Student: The target is a CopG family transcriptional regulator from a Betaproteobacteria bacterium: MNIGYVALTIPDDVVTWINGHFREIDRATAIGLLEDAVDEWDKPVEARLLRCLVIGARGDIDRLSDLVEELRIDNEDVILSGEYESRGGDLVKVRDLNEPLGDS

The starting antibody Fv, numbered sequentially along each chain, is: VH: EVQLVQSGPELKKPGASVKVSCKASGYTKHFIYMNWVRQAPGQGLEWMGWIHTETGEPTYADDFKGRFVFSLDTSVSTAYLQISSLKAEDTAVYYCERYHSSGNWGQGTLVTVSS VL: DIQVTQSPSSLSASVGDRVTITCITSTDVGYGLNWYQQKPGKVPKLLISGVDILEPGVPSRFSGSGSGTDFTLTISSLQPEDVATYYCLQRYSDVDTFGQGTKVEIK

Here is the predicted structure of the unmutated complex.
Amino acid sequence: MNIGYVALTIPDDVVTWINGHFREIDRATAIGLLEDAVDEWDKPVEARLLRCLVIGARGDIDRLSDLVEELRIDNEDVILSGEYESRGGDLVKVRDLNEPLGDS
Amino acid sequence: EVQLVQSGPELKKPGASVKVSCKASGYTKHFIYMNWVRQAPGQGLEWMGWIHTETGEPTYADDFKGRFVFSLDTSVSTAYLQISSLKAEDTAVYYCERYHSSGNWGQGTLVTVSS
Amino acid sequence: DIQVTQSPSSLSASVGDRVTITCITSTDVGYGLNWYQQKPGKVPKLLISGVDILEPGVPSRFSGSGSGTDFTLTISSLQPEDVATYYCLQRYSDVDTFGQGTKVEIK
């Protein structure tokens, strides 16, 4: 058991995003979904991936739940959901989520 | 793939009660809310409310506070809508619905309230 | 409650036409705006979530746009299989609200 890594927490910018974009009744659940994902994996979840999850969810708790489950299988679609948008049928990178989330 | 399978059509008299079931079958992936939506004949969609699948806590739209009760039986993965003191204007198709990236609606349950 | 006004209530267009349906909310709903399609005799189907996210399996001729209180569903080239009633839904508050629906027919 790797007790030293149990102290991993959801980054402050992700928590701030949840508090600003999810309905109040969903915020605790959103945090819990992210914490469960981090705790259930053998390796640390990168902050980039957590940012992709909450950006891709668009404030919808059920969509967040779907994205978390998708990340268990493969991170490609989660990265696409967070960093890319479809513009005229083309995928265009519109965000770099290796960077912390901003106020806007 | 999760399917939402609803109970069959109901024919009721005014003043009776009805209980519509919505069973989640197949893949057991977690989802947070089960929604209920009403569609009266020839009318649009009307959101009735939801029930939180973990806590069993319901939330109702204003027009559905009172005679409409949402509940869960997690042992059989089934949500229920109970309507008491049925009125003719309760005649409608009732849908259960959950968000999923491919969409997930029950097939609908027609409840007819007629003398 | 957040009011949702959808327009037009119905429209007729020819195959190949560009069709635009609008949804206006009484307050800013952020990304909490979805679009649904209901073909005659069928159950509703989610087309677009989060204002502009096209759901899997939905043809690319469908798109969503808008912000704040003004939102649009566009069908760039209407096809016969697009005959349906379209609904917007706000999912910003604890209470969701459907628009009244737009019935789309082929001339």
């Amino acid at each position: 058991m790797n007790i030293g890594y149990v102290a991993l927490t959801i980054p402050d910018d992700v928590v701030t995003w949840i508090n600003g974009h999810f309905r109040e009744i969903d915020r605790a659940t959103a945090i819990g979904l992210l914490e469960d994902a981090v705790d259930e994996w053998d390796k640390p979840v990168e902050a980039r991936l957590l940012r992709c999850l909450v950006i891709g969810a668009r404030g919808d708790i059920d969509r967040l739940s779907d994205l978390v489950e998708e990340l268990r299988i493969d991170n490609e679609d989660v990265i696409l959901s967070g960093e890319y948008e479809s513009r005229g049928g083309d995928l265009v990178k519109v965000r770099d989520l290796n960077e912390p989330l901003g106020d806007s | 793939e999760v399917q939402l399978v609803q109970s069959g059509p109901e024919l009721k008299k005014p003043g009776a009660s009805v209980k519509v079931s919505c069973k989640a079958s197949g893949y057991t992936k977690h989802f947070i809310y089960m929604n209920w939506v009403r569609q009266a004949p020839g009318q649009g969609l009307e959101w009735m409310g939801w029930i939180h699948t973990e806590t069993g806590e319901p939330t109702y739209a204003d027009d559905f506070k009172g005679r409409f009760v949402f509940s869960l039986d997690t042992s059989v993965s089934t949500a229920y809508l109970q309507i008491s003191s049925l009125k003719a204007e309760d005649t409608a198709v009732y849908y259960c619905e959950r968000y999923h990236s491919s969409g997930n609606w029950g097939q609908g349950t027609l409840v007819t309230v007629s003398s | 409650d957040i009011q949702v006004t959808q327009s037009p209530s119905s429209l007729s267009a020819s195959v190949g036409d560009r069709v635009t349906i609008t949804c206006i909310t009484s307050t800013d709903v952020g990304y909490g705006l979805n679009w649904y399609q209901q073909k005659p005799g069928k159950v509703p189907k989610l087309l677009i979530s989060g204002v502009d996210i096209l759901e899997p399996g939905v043809p690319s001729r469908f798109s969503g746009s808008g912000s704040g209180t003004d939102f649009t569903l566009t069908i760039s080239s209407l096809q016969p299989e697009d005959v349906a009633t379209y609904y917007c839904l706000q999912r910003y508050s604890d209470v969701d609200t459907f628009g009244q629906g737009t019935k789309v027919e082929i001339k």

Tutor: All the structures and binding effects we discuss are predicted by computation, and none is measured.

Student: What does heavy-chain Y99S do?

Tutor: The variant ranks about the same, so the starting design remains the running best. In CDR-H3, the tyrosine lies against target D62, R63 and D66 and hydrogen-bonds to R63. Serine gives that up for a hydrogen bond to D62, which may compensate for the missing ring.

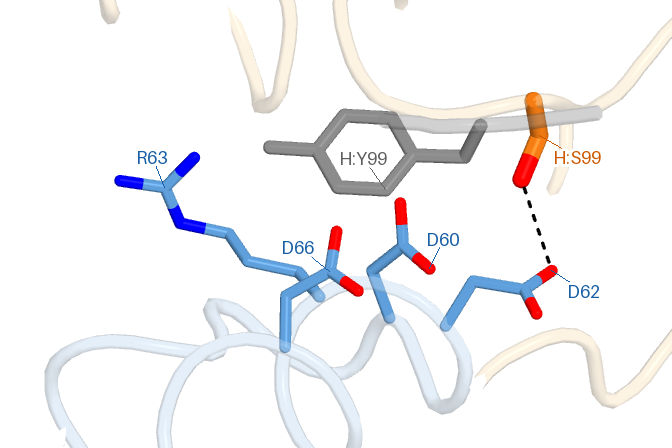
Heavy-chain Y99S near target D60, D62, R63 and D66, with the old side chain gray, the new one orange and target residues blue. Each close-up shows one of several predicted models, with close polar atoms joined by dashes; the description keeps to bonds found in a majority of the models.

Student: How about heavy-chain Y33R with heavy-chain R98N?

Tutor: That pair ranks worse. Y33, in CDR-H1, rests against target D26 and I61, with a hydrogen bond to D26 and a backbone hydrogen bond to D62. R98, in CDR-H3, has no consistent target contact. Losing the tyrosine's fit is a plausible cause, but the variant cannot be placed reliably on the target, and either swap could contribute.

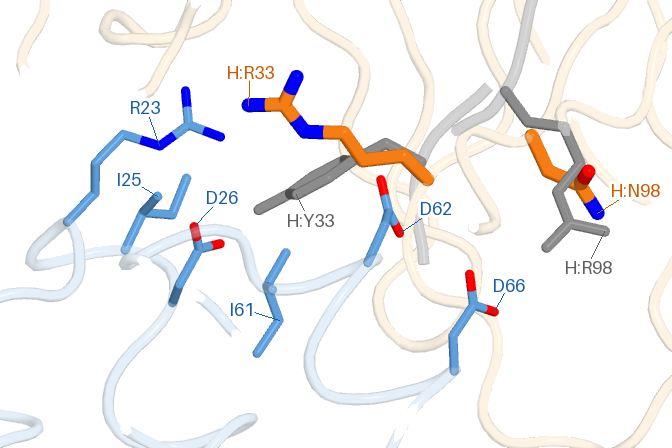
Heavy-chain Y33R and R98N, with target R23, I25, D26, I61, D62 and D66.

Student: And K29T with R98T, both in the heavy chain?

Tutor: The ranking is essentially unchanged, and neither swap is kept. K29 in CDR-H1 touches target E69, whereas threonine finds no lasting partner. Position 98 has none before or after. Both positive charges seem dispensable in this setting.

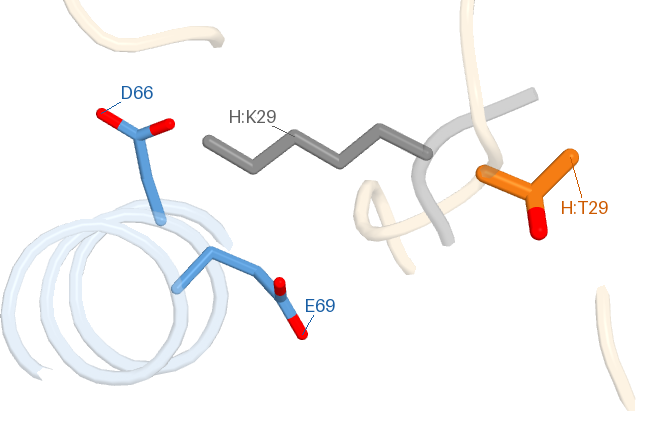
Heavy-chain K29T, with target D66 and E69.

Student: What happens with heavy-chain Y33F and light-chain Y31D?

Tutor: The modelled interface deteriorates sharply, leaving no trustworthy bound arrangement. Phenylalanine keeps the ring at heavy-chain 33 but lacks the hydroxyl for hydrogen bonding to target D26. In CDR-L1, aspartate removes the ring that lies against target R58. Either loss could matter.

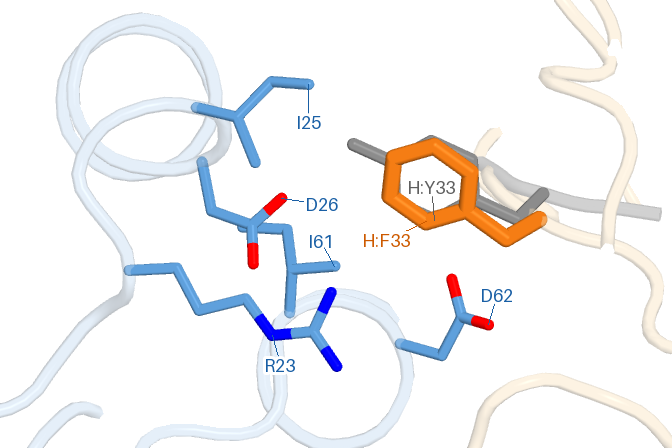
Heavy-chain Y33F among target R23, I25, D26, I61 and D62.

Student: Suppose heavy-chain Y33F comes with light-chain S49N instead.

Tutor: This also ranks far worse, again without a dependable placement. Light-chain S49 is a framework residue that only grazes target R63, so suspicion falls on the shared Y33F. I infer that the hydroxyl's bond to target D26 matters, although Y33F is never tested alone.

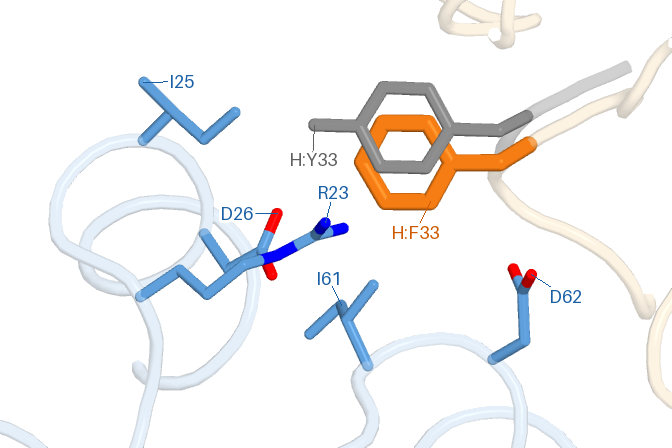
Heavy-chain Y33F, with target residues including D26, I61 and D62.

Student: What about heavy-chain T53I plus light-chain D96E?

Tutor: The variant ranks better and becomes the running best, carrying both swaps forward. Heavy-chain 53, in CDR-H2, has no stable target contact with either side chain. In CDR-L3, D96 forms a salt bridge with target R23, while the longer glutamate only brushes it.

Elsewhere, heavy-chain Y27 now meets target E69, and light-chain R91 gains a salt bridge to target D60, though it also approaches the like charge of target R23. A small shift in seating may be responsible, since the swapped residues' own contacts do not explain the gain.

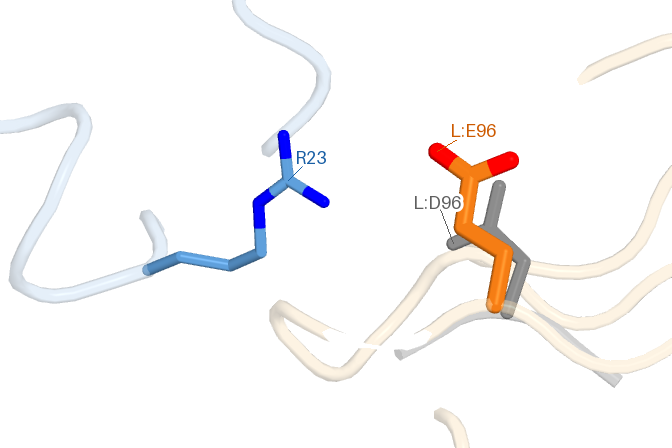
Light-chain D96E beside target R23.

Student: How do light-chain R91I and D94G fare together?

Tutor: They rank far worse than the running best, and the complex cannot be modelled with confidence. Both sit in CDR-L3, where R91 forms salt bridges with target D60 and D62, and D94 leans on target I25. Isoleucine removes the like charge near target R23 but cannot pair with those acids, and glycine has no side chain to offer I25. Both losses may contribute.

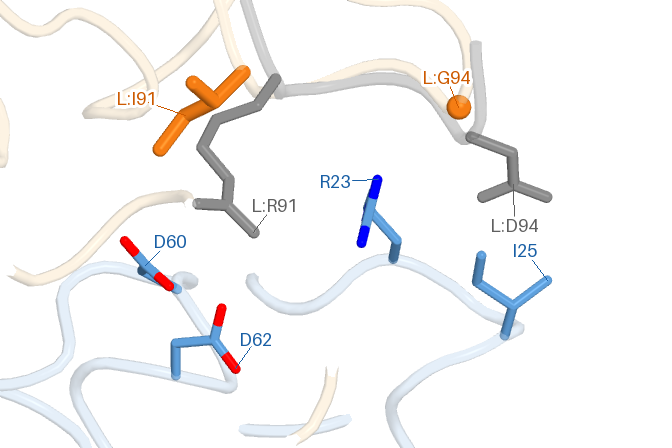
Light-chain R91I and D94G, with target R23, I25, D60 and D62.

Student: What comes of heavy-chain H30Y and H100K?

Tutor: The modelled interface improves, and both swaps join the running best. In CDR-H1, H30 touches target S65 and hydrogen-bonds to E69. Tyrosine retains the backbone hydrogen bond to S65 and spreads across target L33, V68, E69 and R72. In CDR-H3, H100 hardly reaches target D66, while lysine lies along it and forms salt bridges with D66 and E69.

Heavy-chain K29 also gains a salt bridge to target D36, and heavy-chain S101 a hydrogen bond to target D66, while heavy-chain Y27 leaves E69. A larger ring on a partly hydrophobic patch and a positive charge beside acids both make sense, but I cannot divide the credit.

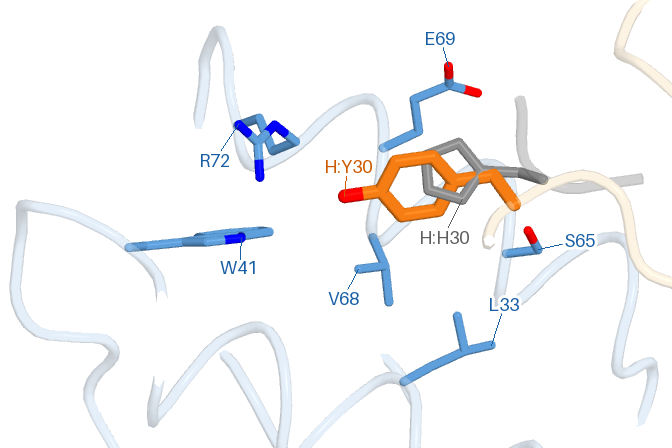
Heavy-chain H30Y, with target L33, W41, S65, V68, E69 and R72.

Student: What is the effect of heavy-chain E54R?

Tutor: The ranking holds about level, so the running best keeps E54. Neither side chain at this CDR-H2 position engages the target steadily, which probably explains why reversing the charge is tolerated. Heavy-chain S101 loses its hydrogen bond to target D66 at no evident cost.

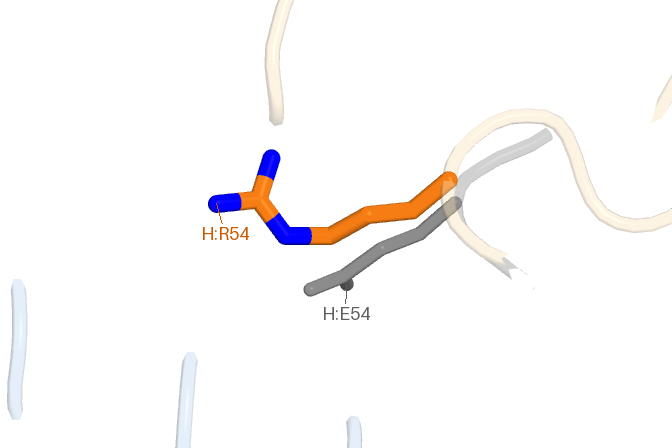
Heavy-chain E54R, with no target residue near enough to draw.

Student: And heavy-chain W50F?

Tutor: It ranks better, and F50 enters the running best. Both rings at this CDR-H2 position sit against target R23 and I25. With phenylalanine, light-chain E96 gains a salt bridge to R23, although the bond from heavy-chain S101 to target D66 goes. This single swap earns the credit, perhaps because a smaller ring leaves room for the arginine and glutamate to pair.

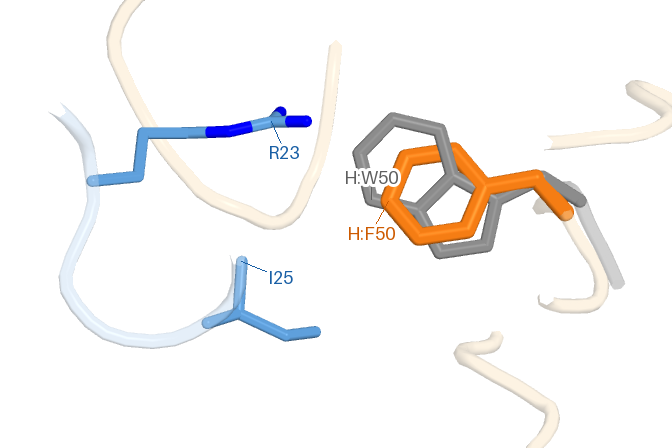
Heavy-chain W50F beside target R23 and I25.

Student: What if heavy-chain E54R is combined with light-chain D94Y?

Tutor: The modelled interface deteriorates. Heavy-chain 54 still has no regular partner, while light-chain Y94 touches target R23 as well as the I25 that aspartate already reaches. Since E54R alone is about neutral in the earlier background, tyrosine is the likelier cause, despite its added contact.

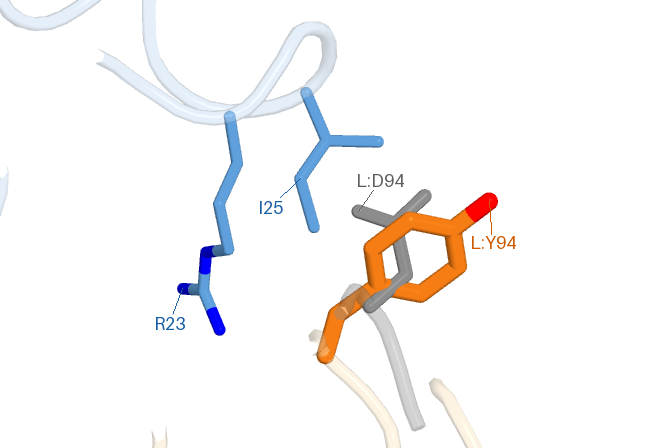
Light-chain D94Y, with target R23 and I25.

Student: How does light-chain D94G do on its own?

Tutor: It ranks worse. Aspartate rests on target I25, whereas glycine only skims I25 and R23. Target R23 also loses its contact with heavy-chain F50 and its salt bridge to light-chain E96. Glycine's flexibility may loosen CDR-L3 and disturb this whole corner.

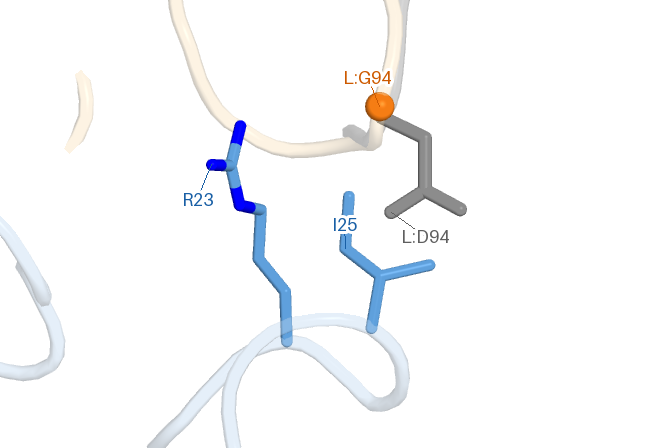
Light-chain D94G, with target R23 and I25.

Student: What about restoring two starting residues with heavy-chain F50W and light-chain E96D?

Tutor: Going back ranks worse. Tryptophan touches target R23 but no longer I25, and the shorter aspartate makes only glancing contact with R23 in place of a salt bridge. A new hydrogen bond from heavy-chain Y30 to target R72 is evidently not enough. This fits the idea that the smaller ring and longer acid work together.

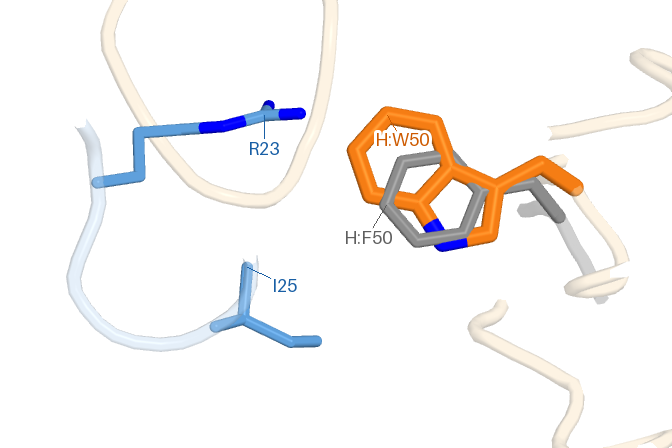
Heavy-chain F50W beside target R23 and I25.

Student: Where do light-chain G50N and D94L lead?

Tutor: To a variant that ranks worse. In CDR-L2, asparagine preserves glycine's backbone hydrogen bond to target R58 and adds a hydrogen bond to target D60. Leucine touches target I25, as aspartate does. Target R23 loses contact with heavy-chain F50, but also escapes the like charge of light-chain R91. These mixed changes do not clearly explain the decline.

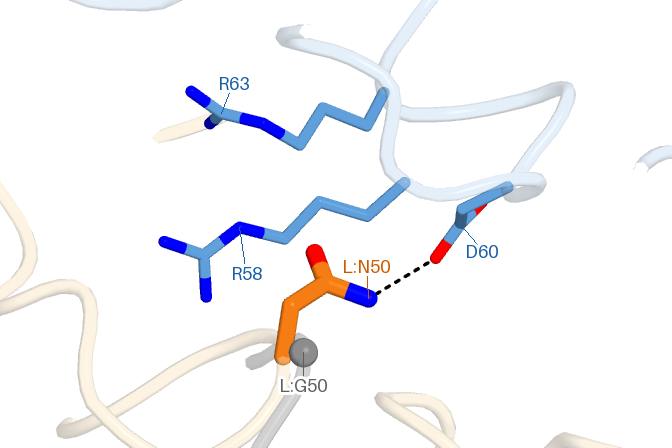
Light-chain G50N, with target R58, D60 and R63.

Student: What do heavy-chain Y30R and light-chain I53N do?

Tutor: With these, the modelled interface deteriorates. R30 still touches target L33, keeps the backbone bond to S65 and gains a salt bridge to D36, but gives up V68, E69 and R72. The salt bridges from heavy-chain K29 to target D36 and heavy-chain K100 to target E69 disappear. In CDR-L2, I53 nestles against target R58 and R63, which asparagine scarcely reaches. Reduced packing at either site could be responsible.

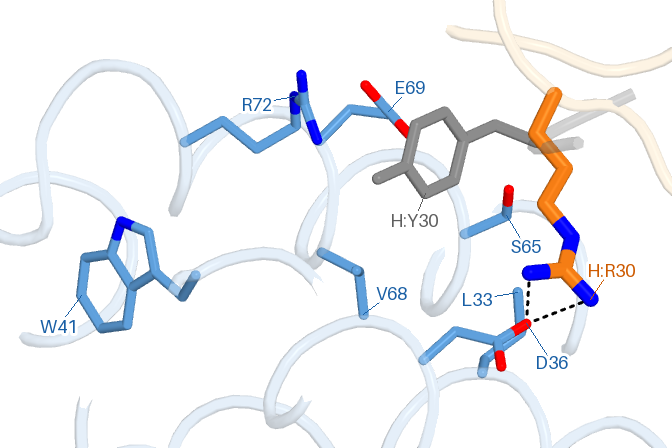
Heavy-chain Y30R, with target residues including L33, D36, S65, V68, E69 and R72.

Student: And heavy-chain T59N?

Tutor: There is little change in rank, and the running best keeps T59. This CDR-H2 threonine has no persistent target contact. Asparagine reaches target I25, but heavy-chain F50 comes away from target R23, so the changes may cancel.

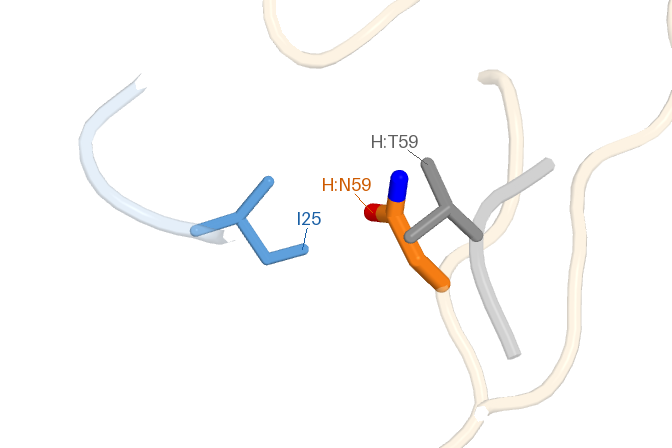
Heavy-chain T59N beside target I25.

Student: How about heavy-chain Y30T with light-chain Y92I?

Tutor: That variant ranks worse. Threonine keeps the backbone bond to target S65 and touches E69, but misses L33, V68 and R72. Again, heavy-chain K29 and K100 lose their salt bridges to target D36 and E69, respectively. Light-chain 92, in CDR-L3, only grazes target R23 either way, so losing the heavy-chain ring is the more likely cause.

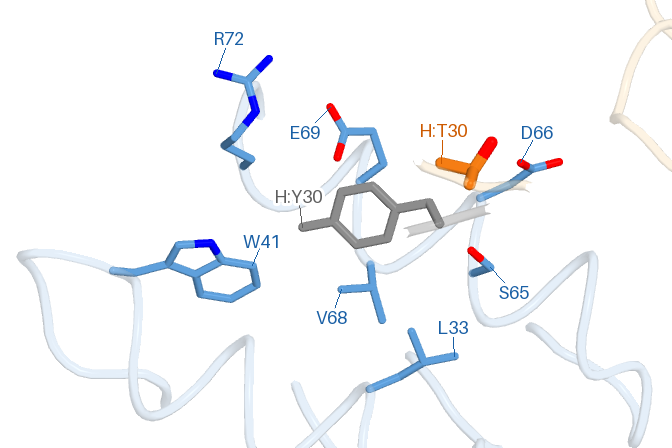
Heavy-chain Y30T, with target residues including L33, S65, V68, E69 and R72.

Student: What does light-chain D94Y do alone?

Tutor: The modelled interface deteriorates. Tyrosine stays against target I25, hydrogen-bonds to its backbone and reaches R23. However, heavy-chain F50 loses its packing against target R23, as does heavy-chain K100 against target D66. With glycine also unfavorable, and leucine appearing in a poorer pair, aspartate may suit the loop's shape or the nearby positive charge in a way these neutral residues do not.

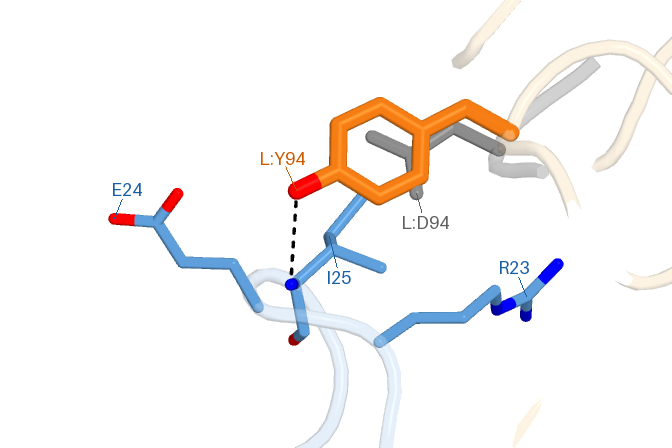
Light-chain D94Y, with target R23, E24 and I25.

Student: Which design is best overall?

Tutor: The one carrying heavy-chain H30Y, W50F, T53I and H100K with light-chain D96E. It ranks far better than the start, and its interface is predicted with confidence. Its sequence is: VH: EVQLVQSGPELKKPGASVKVSCKASGYTKYFIYMNWVRQAPGQGLEWMGFIHIETGEPTYADDFKGRFVFSLDTSVSTAYLQISSLKAEDTAVYYCERYKSSGNWGQGTLVTVSS VL: DIQVTQSPSSLSASVGDRVTITCITSTDVGYGLNWYQQKPGKVPKLLISGVDILEPGVPSRFSGSGSGTDFTLTISSLQPEDVATYYCLQRYSDVETFGQGTKVEIK

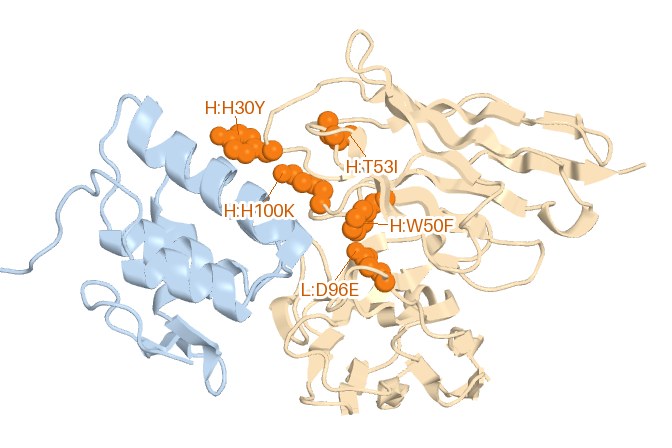
The whole final complex, with the target pale blue, the binder pale orange and side chains that differ from the start as orange spheres.

Student: What does this target want from a binder?

Tutor: The predictions favor positive side chains facing its acids: heavy-chain K100 at target D66 and E69, light-chain R91 at target D60 and D62, and, less certainly, heavy-chain K29 at target D36. They also favor a broad ring at heavy-chain 30 over target L33 and V68, and a tyrosine at heavy-chain 33 to hydrogen-bond with target D26. Those preferences are inferred from paired swaps.

Around target R23 and I25, single swaps support phenylalanine over tryptophan at heavy-chain 50 and aspartate at light-chain 94, while light-chain E96 supplies the salt bridge. Target R58 is held in the model by packing from light-chain Y31 and I53, the backbone of light-chain G50 and the charge of light-chain D52.

The predictions argue against replacing the tyrosines at heavy-chain 30 and 33, or putting glycine or a bulky residue at light-chain 94. They also discourage adding a contact at the expense of the packing and salt bridges around it.